The target is a DUF2007 domain-containing protein from Marinilabiliaceae, possibly a single domain of it. The site is mostly helical, with one loop residue, and mixes hydrophobic and acidic side chains. The binder is a 117-residue nanobody. The structures and binding effects described here are all computed predictions, and none has been measured.

Target sequence: MKRIIYGHRVDIEIYKALLEEADITCLVKNEFEEAASAGFGSGLPGNADLFVDESDFDKAETIINAYKESNE

Starting nanobody: QVQLVESGGGLVQAGGSLRLSCAASGISLLFLTQAWYRQDPGKQRALVARITPAGRETYDDSVKGRFTISRDNAKNTVHLQMNSLKPEDTAVYYCNASLRFLGLDYWGQGTQVTVSS

Modelled complex:
Amino acid sequence: MKRIIYGHRVDIEIYKALLEEADITCLVKNEFEEAASAGFGSGLPGNADLFVDESDFDKAETIINAYKESNE
Amino acid sequence: QVQLVESGGGLVQAGGSLRLSCAASGISLLFLTQAWYRQDPGKQRALVARITPAGRETYDDSVKGRFTISRDNAKNTVHLQMNSLKPEDTAVYYCNASLRFLGLDYWGQGTQVTVSS
Repeated sequence: MKRIIYGHRVDIEIYKALLEEADITCLVKNEFEEAASAGFGSGLPGNADLFVDESDFDKAETIINAYKESNE
Repeated sequence: QVQLVESGGGLVQAGGSLRLSCAASGISLLFLTQAWYRQDPGKQRALVARITPAGRETYDDSVKGRFTISRDNAKNTVHLQMNSLKPEDTAVYYCNASLRFLGLDYWGQGTQVTVSS
């Protein structure tokens, strides 16, 4: 899997949902992945990485960019 | 402003064909589900055909094998190819583009299709 975008968790969840509607498998990893295993809650502000399969990268990038341009 | 504009409707003889088009402006159709609905007087709009961002197509049983939904991403346009038309296909046809999880729901103004015997 290849990282396609890094950003605020709210935006990353929107992009994940857009890609899932297009049947693109994706994975969210956040900065507190290690801390979550140690019991830290999700109340900390944070960013996340979005990952897609290499074969889907160009299609996923096109979808995310089209959404951003439509929403400014 | 988001706008959907239908074209290609009209009067056609039974057994004939029409191609409906729906051009979108103000939003990309790439991440939206597009659909064609029909409306008969006094009834709610009924689904005719749908295509998802993944390209999955769904058809009403009455049109399977006769109608084909497709989209042209380069032109930001969705089409309904209507073959083997029957008088029962007479209705106003509406273009719809939607994305449920964001509450997006856009409609065109409709185009009349009339199929004569």

Numbering runs sequentially along each chain, without an antibody scheme. At the start, the nanobody's CDR1 lies against the target's Leu18, Ala66, Tyr67 and Ser70. CDR2 meets target residues Glu21 to Asp23, and CDR3 reaches Ala17, Glu21 and Tyr67. Every substitution is made in the nanobody, on the running best, which is initially the starting design.

## Design 1: positions 31 and 101

With leucine in place of Phe31 and tryptophan in place of Phe101, the design underperforms the start by a wide margin in silico. Phe31, in CDR1, rests against the target's Leu18, Ala66, Tyr67 and Ser70, while Phe101, in CDR3, touches target Ala17. The variant cannot be placed reliably on the target, and either substitution could be responsible.

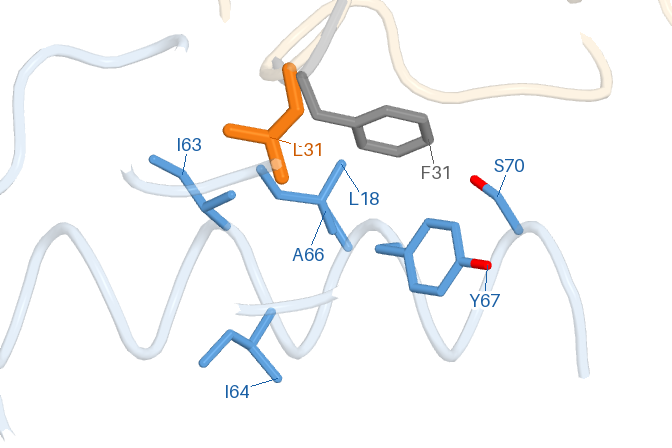
Leucine in place of Phe31, overlaid on the earlier pose, with the old side chain gray, the new one orange and target residues including Leu18, Ala66 and Tyr67 blue. Here and below, any dashes link polar atoms that lie close in one sampled model; the text follows the consensus of the predictions, so the two can differ.

## Design 2: position 31

Arginine in place of Phe31 underperforms heavily in silico and yields no dependable pose. A flexible, charged side chain is probably a poor replacement for the ring in the largely nonpolar patch around the target's Leu18 and Tyr67.

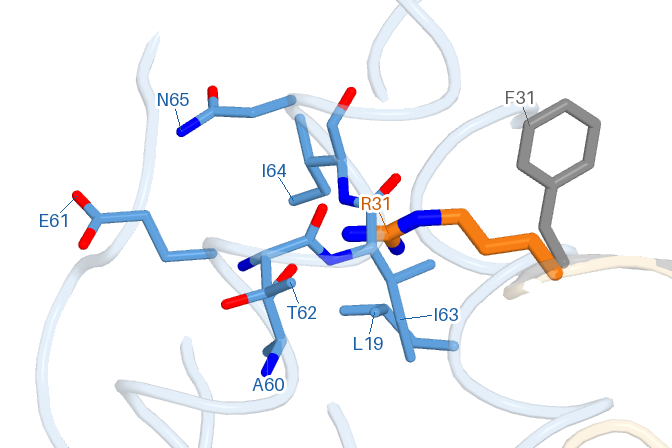
Arginine in place of Phe31, overlaid on the earlier pose, with target Leu19, Thr62 and Ile63.

## Design 3: position 31

Isoleucine in place of Phe31 also greatly underperforms in silico, leaving the binding mode uncertain. Since isoleucine is hydrophobic too, the patch appears to need more than that, perhaps the reach and flat face of an aromatic ring.

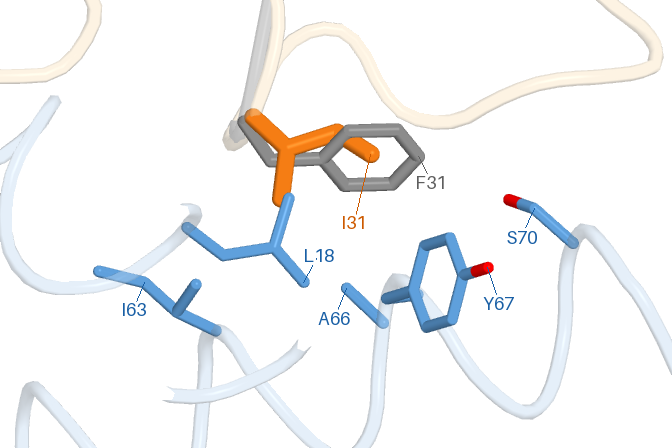
Isoleucine in place of Phe31, overlaid on the earlier pose, with target Leu18, Ala66 and Tyr67.

## Design 4: position 101

The design with tyrosine in place of Phe101 underperforms badly in silico. The only addition is a hydroxyl on the ring that touches target Ala17, yet no convincing complex emerges. That one contact does not explain so large an effect.

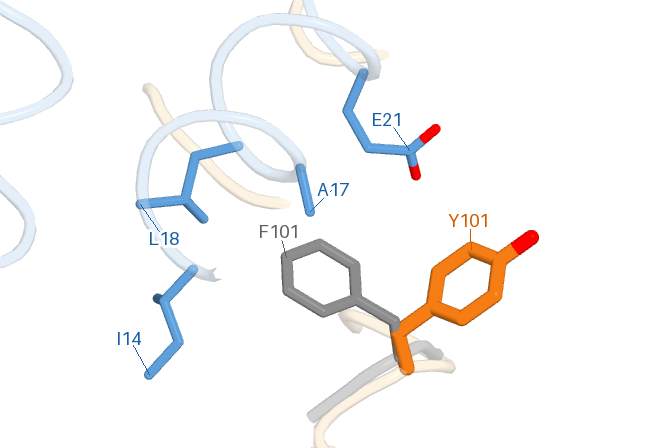
Tyrosine in place of Phe101, overlaid on the earlier pose, with target Ile14, Ala17, Leu18 and Glu21.

## Design 5: position 30

Lysine in place of Leu30 makes a design that severely underperforms in silico. This CDR1 leucine only grazes the target's Thr62 and Ala66, but the variant has no settled pose. A charge may be unwelcome against these uncharged residues.

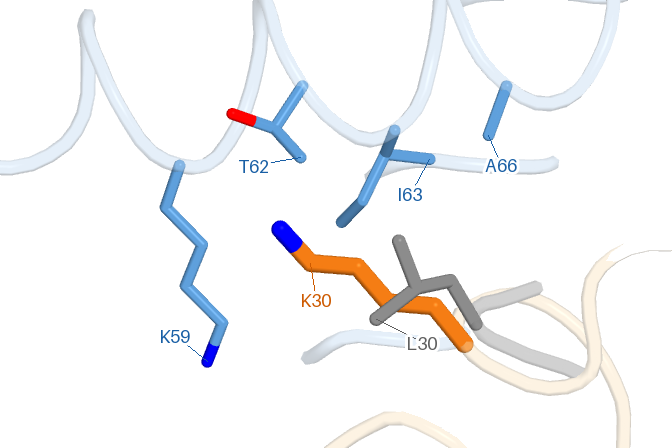
Lysine in place of Leu30, overlaid on the earlier pose, with target Lys59, Thr62, Ile63 and Ala66.

## Design 6: positions 28 and 101

Glycine in place of Ser28, together with leucine in place of Phe101, underperforms by a long way in silico. Ser28, in CDR1, makes a backbone hydrogen bond to target Ser70. Glycine could loosen that loop, and leucine changes the shape offered to target Ala17, but the pose is unresolved and the two effects cannot be separated.

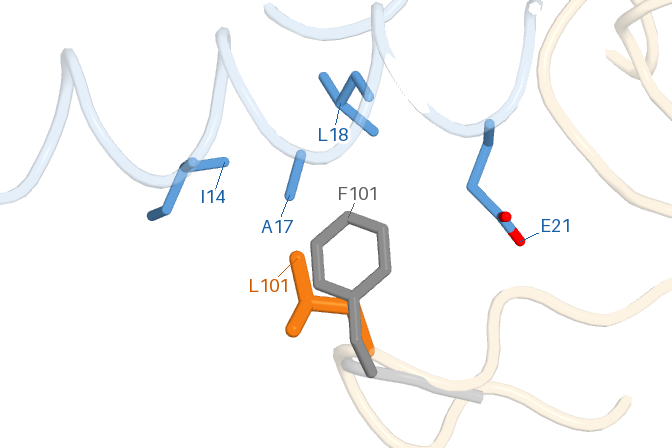
Leucine in place of Phe101, overlaid on the earlier pose, with target Ile14, Ala17 and Leu18.

## Design 7: position 30

In silico, aspartate in place of Leu30 drastically underperforms the running best, again without a trustworthy pose. Both signs of charge now fare poorly beside the target's Thr62 and Ala66, which suggests that leucine's nonpolar character matters despite its light contact.

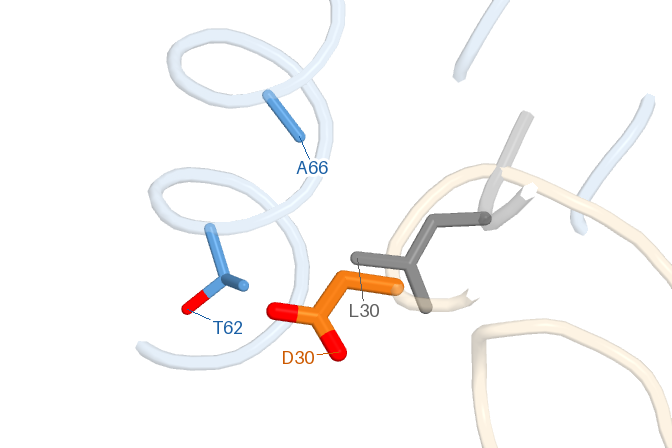
Aspartate in place of Leu30, with target Thr62 and Ala66.

## Design 8: positions 28 and 56

With lysine in place of Ser28 and lysine in place of Arg56, the design outperforms the start in silico and becomes the running best. Lys28 keeps the backbone hydrogen bond to target Ser70 and adds packing against Ala66, as its long hydrocarbon stem allows. In CDR2, Arg56's salt bridge to target Asp23 disappears, and Lys56 makes no lasting contact. That bridge is evidently dispensable here, though neither substitution can be credited alone. Both carry forward.

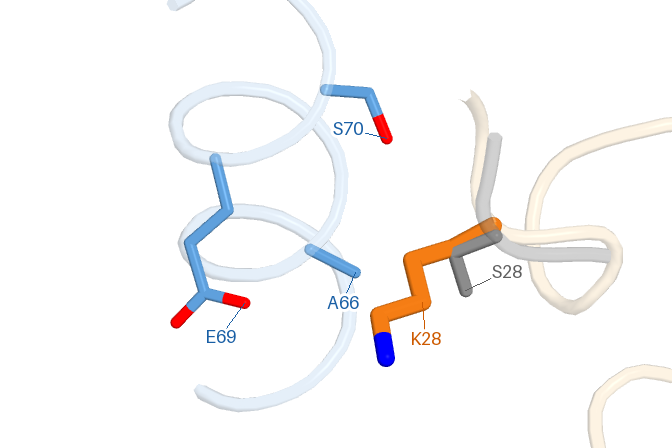
Lysine in place of Ser28, with target Ala66, Glu69 and Ser70.

## Design 9: position 54

Serine in place of Ala54 sharply underperforms the running best in silico. The alanine's methyl group, in CDR2, sits against the target's Ala22 and Asp23, whereas the serine variant has no reliable placement. The spot may be too snug and nonpolar for an added hydroxyl.

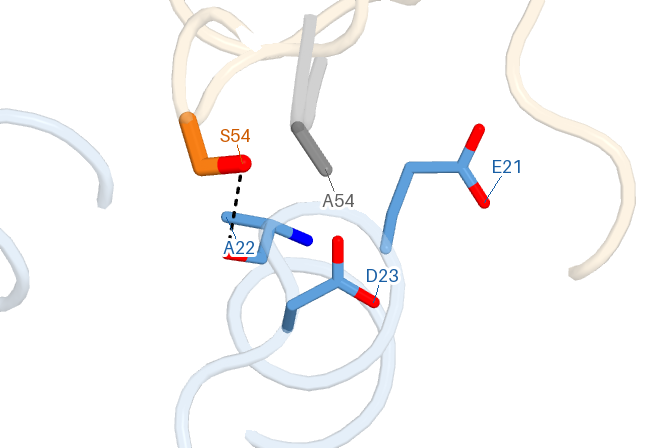
Serine in place of Ala54, with target Glu21, Ala22 and Asp23.

## Design 10: position 55

Aspartate in place of Gly55 outperforms the running best in silico and is carried forward. Neither residue at this CDR2 position touches the target consistently, so contacts do not account for the gain. An effect on the loop's conformation is one possibility.

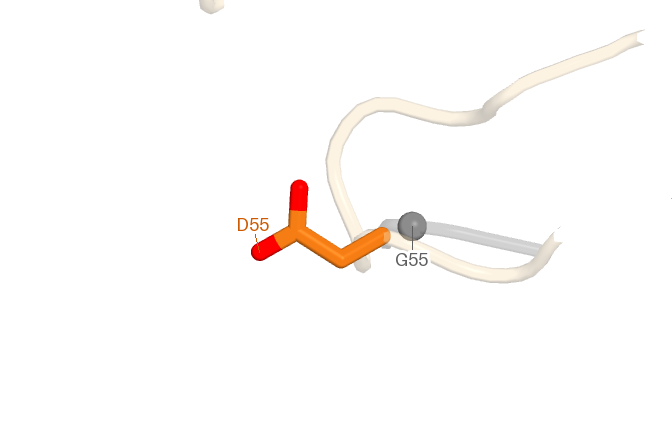
Aspartate in place of Gly55, with no target residue close enough to be drawn.

## Design 11: position 99

A design with arginine in place of Leu99 underperforms steeply in silico. This CDR3 leucine lies against target Glu21, with which arginine might be expected to pair, but no credible pose results. The position seems to call for compact nonpolar packing, even next to an acid.

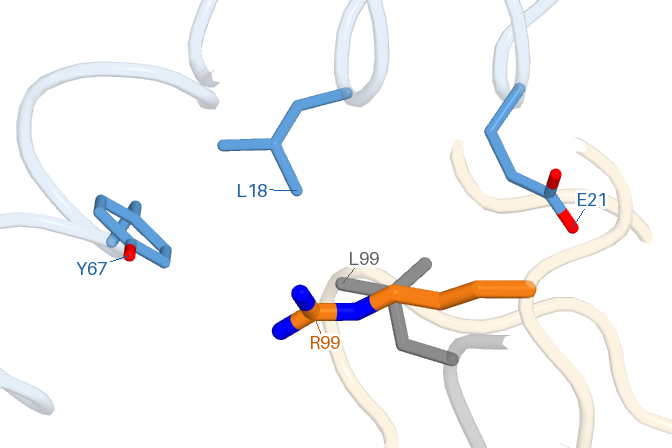
Arginine in place of Leu99, with target Leu18, Glu21 and Tyr67.

## Design 12: position 54

Leucine in place of Ala54 underperforms by a large margin in silico. It keeps contact with target Ala22, leaves Asp23 and reaches Ile24, Lys59 and Ile63. The nanobody's Thr33 and the backbone of its Arg100 gain hydrogen bonds to target Glu21.

However, Lys28 trades its Ala66 contact and Ser70 hydrogen bond for simple packing on Ser70, and Leu30 loses the contact it has with target Ile63 in the running best. The extra bulk probably shifts the nanobody and unseats CDR1. Like serine, leucine suggests there is room for little beyond a methyl group.

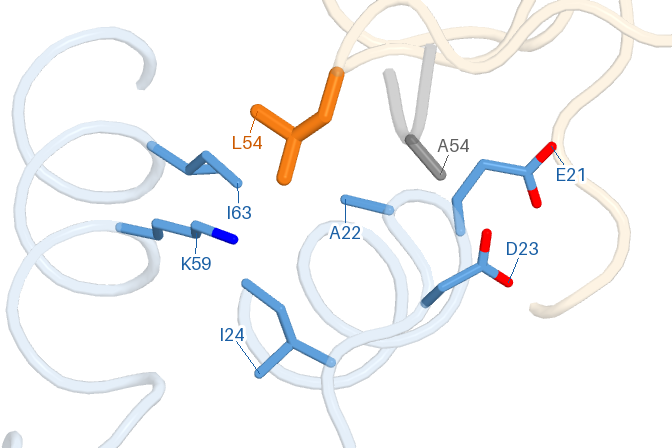
Leucine in place of Ala54, with target Ala22, Asp23, Ile24, Lys59 and Ile63.

## Design 13: positions 28 and 101

Combining valine in place of Lys28 with tyrosine in place of Phe101 gives a design that greatly underperforms in silico. Valine preserves the contacts with the target's Ala66 and Ser70. Phe101 by now lies against target Ala17, Leu18 and Glu21, and tyrosine retains only Ala17. Elsewhere, Thr33 gains a hydrogen bond to target Glu21 and Leu30 loses target Ile63. Tyrosine is the likelier cause, given design 4, but valine may contribute.

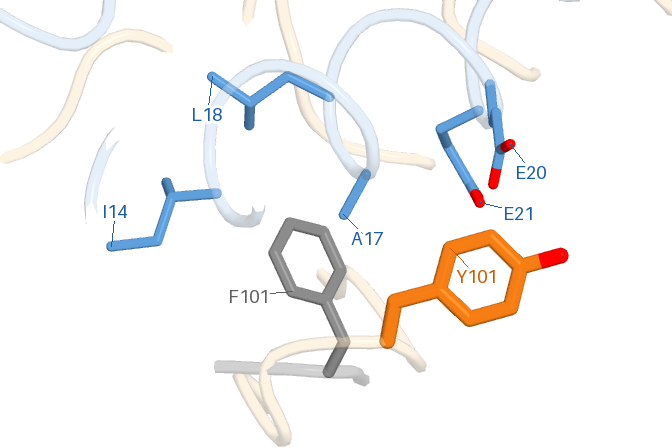
Tyrosine in place of Phe101, with target Ala17, Leu18, Glu20 and Glu21.

## Design 14: position 101

With lysine in place of Phe101, the design outperforms in silico and takes over as the running best. Lysine gives up the ring's contacts with target Leu18 and Glu21, but stays against Ala17 and forms a salt bridge with Glu20. Nearby, the nanobody's Leu99 picks up target Leu18, its Leu102 gains Ala17 while leaving Tyr67, and its Thr33 hydrogen-bonds to Glu21.

Lysine seems to suit this spot because its stem can cover a small nonpolar residue while its tip reaches an acid. None of the uncharged replacements tried here could supply that pairing.

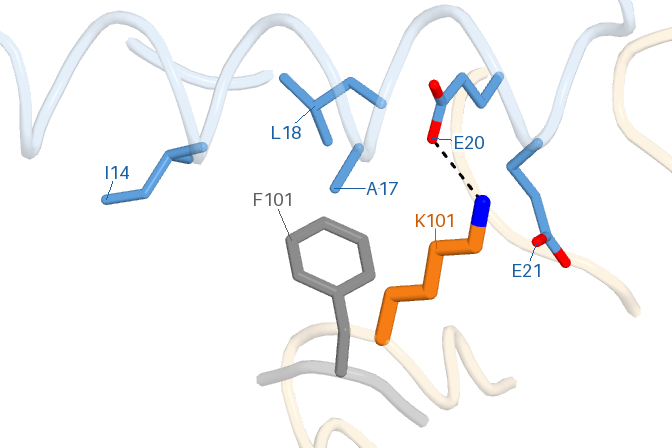
Lysine in place of Phe101, with target Ala17, Leu18, Glu20 and Glu21.

## Design 15: positions 31 and 102

Leucine in place of Phe31, paired with serine in place of Leu102, heavily underperforms the running best in silico. Of the ring's four target partners, Leu31 keeps only Tyr67, and it adds Ile63. In CDR3, Leu102 covers the target's Ile14, Ala17 and Leu18, whereas serine makes no steady contact.

Lys28 also loses its hydrogen bond to target Ser70, and Leu30 leaves target Thr62 and Ile63. A new backbone hydrogen bond from Arg100 to target Glu21 and packing of Lys101 on Glu20 do not compensate. Both substitutions remove hydrophobic packing, so the loss may be shared.

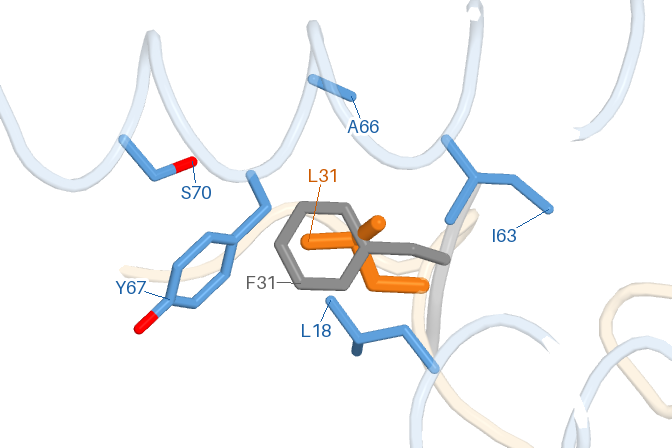
Leucine in place of Phe31, with target Leu18, Ile63, Ala66, Tyr67 and Ser70.

## Design 16: position 33

Lysine in place of Thr33 underperforms in silico. This CDR1 position exchanges its hydrogen bond to target Glu21 for a salt bridge, while Leu99 loses target Leu18. The longer side chain may disturb neighbouring packing at a cost the charge pair does not repay.

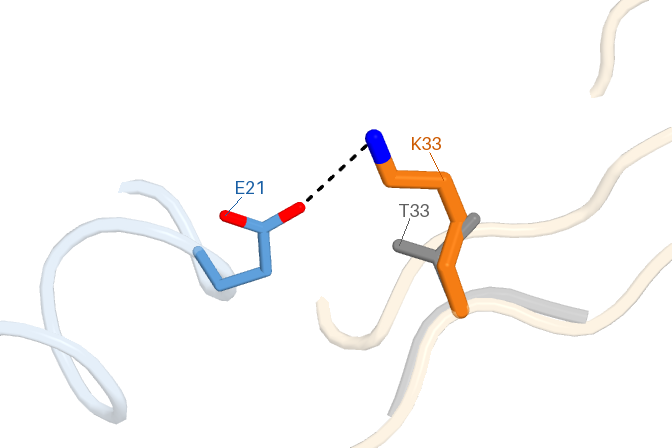
Lysine in place of Thr33, with target Glu21.

## Design 17: position 26

Phenylalanine in place of Gly26 roughly matches the running best in silico and is not retained. Both residues merely brush target Ser70 from the edge of CDR1, so the ring apparently finds no useful surface to cover.

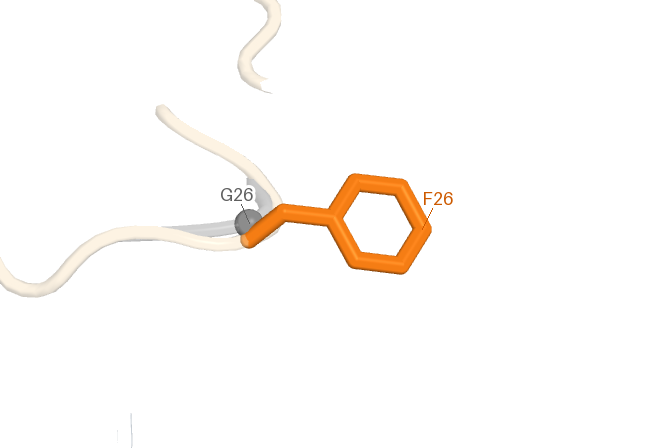
Phenylalanine in place of Gly26, with no target residue close enough to be drawn.

## Design 18: position 53

The design carrying leucine in place of Pro53 underperforms severely in silico. Leucine touches the same target residues from CDR2, Glu21 and Ala22, but Thr33 loses its hydrogen bond to Glu21 and Leu102 comes away from target Ala17. Proline's compact, rigid ring may help seat the neighbouring loops.

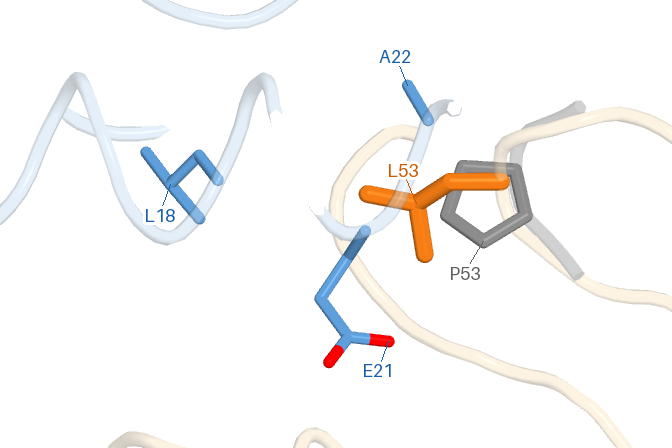
Leucine in place of Pro53, with target Leu18, Glu21 and Ala22.

## Design 19: position 30

Arginine in place of Leu30 underperforms by a wide margin in silico. Leu30 now sits against the target's Thr62, Ile63 and Ala66, whereas arginine only skims Ala66. Lys28 loses both its Ala66 packing and its Ser70 hydrogen bond, and Phe31 loses target Ser70. As with lysine and aspartate, a charge here appears incompatible with CDR1 lying against the helix.

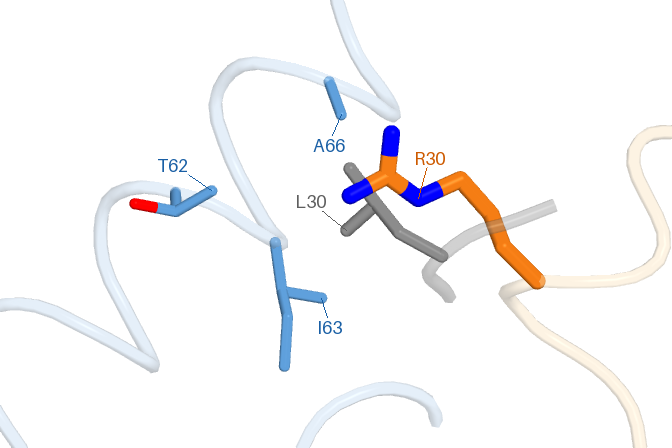
Arginine in place of Leu30, with target Thr62, Ile63 and Ala66.

## The overall best

Design 14 is the overall best, carrying Lys28, Asp55, Lys56 and Lys101. It far outperforms the start in silico, and its interface is predicted with confidence. In the final model, the nanobody's Lys28 also forms a salt bridge with target Glu69, and its Ile27 rests on target Ser70.

Final nanobody: QVQLVESGGGLVQAGGSLRLSCAASGIKLLFLTQAWYRQDPGKQRALVARITPADKETYDDSVKGRFTISRDNAKNTVHLQMNSLKPEDTAVYYCNASLRKLGLDYWGQGTQVTVSS

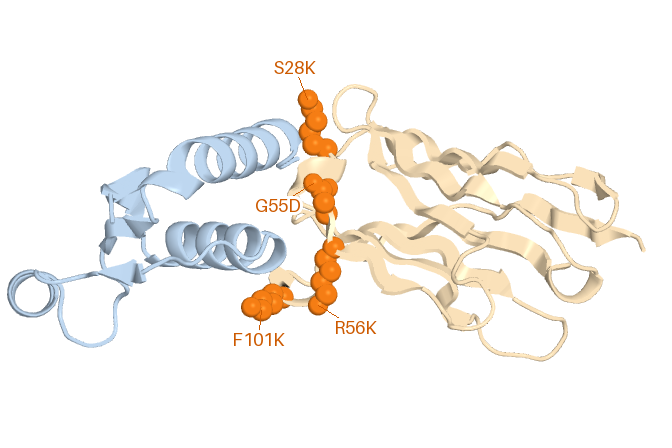
The whole final complex, with the target pale blue, the nanobody pale orange and the side chains that differ from the start as orange spheres.

## What the target wants

The predictions favor a hydrophobic centre with lysines reaching acids at its edges. The nanobody's Phe31 supplies an aromatic ring for the target's Leu18, Ala66, Tyr67 and Ser70, and Leu30 covers Thr62, Ile63 and Ala66. In CDR3, Leu99 lies on target Leu18 and Glu21, and Leu102 on Ile14, Ala17 and Leu18. CDR2 does best with compact Pro53 and Ala54 against target Glu21 to Asp23.

Among polar contacts, the models favor Lys101 pairing with target Glu20 and a short hydrogen-bonding residue, Thr33, at Glu21. Lys28 bridges to target Glu69 and keeps a backbone bond to Ser70, though its benefit is never isolated. Asp55 helps without a steady contact.

The predictions argue against charges at nanobody positions 30, 31 and 99, replacing the ring at 31, tyrosine at 101, lysine at 33, and extra bulk at 53 or 54, where even serine for Ala54 fares poorly. A new salt bridge or a larger side chain tends not to pay when existing packing is disturbed to make room for it.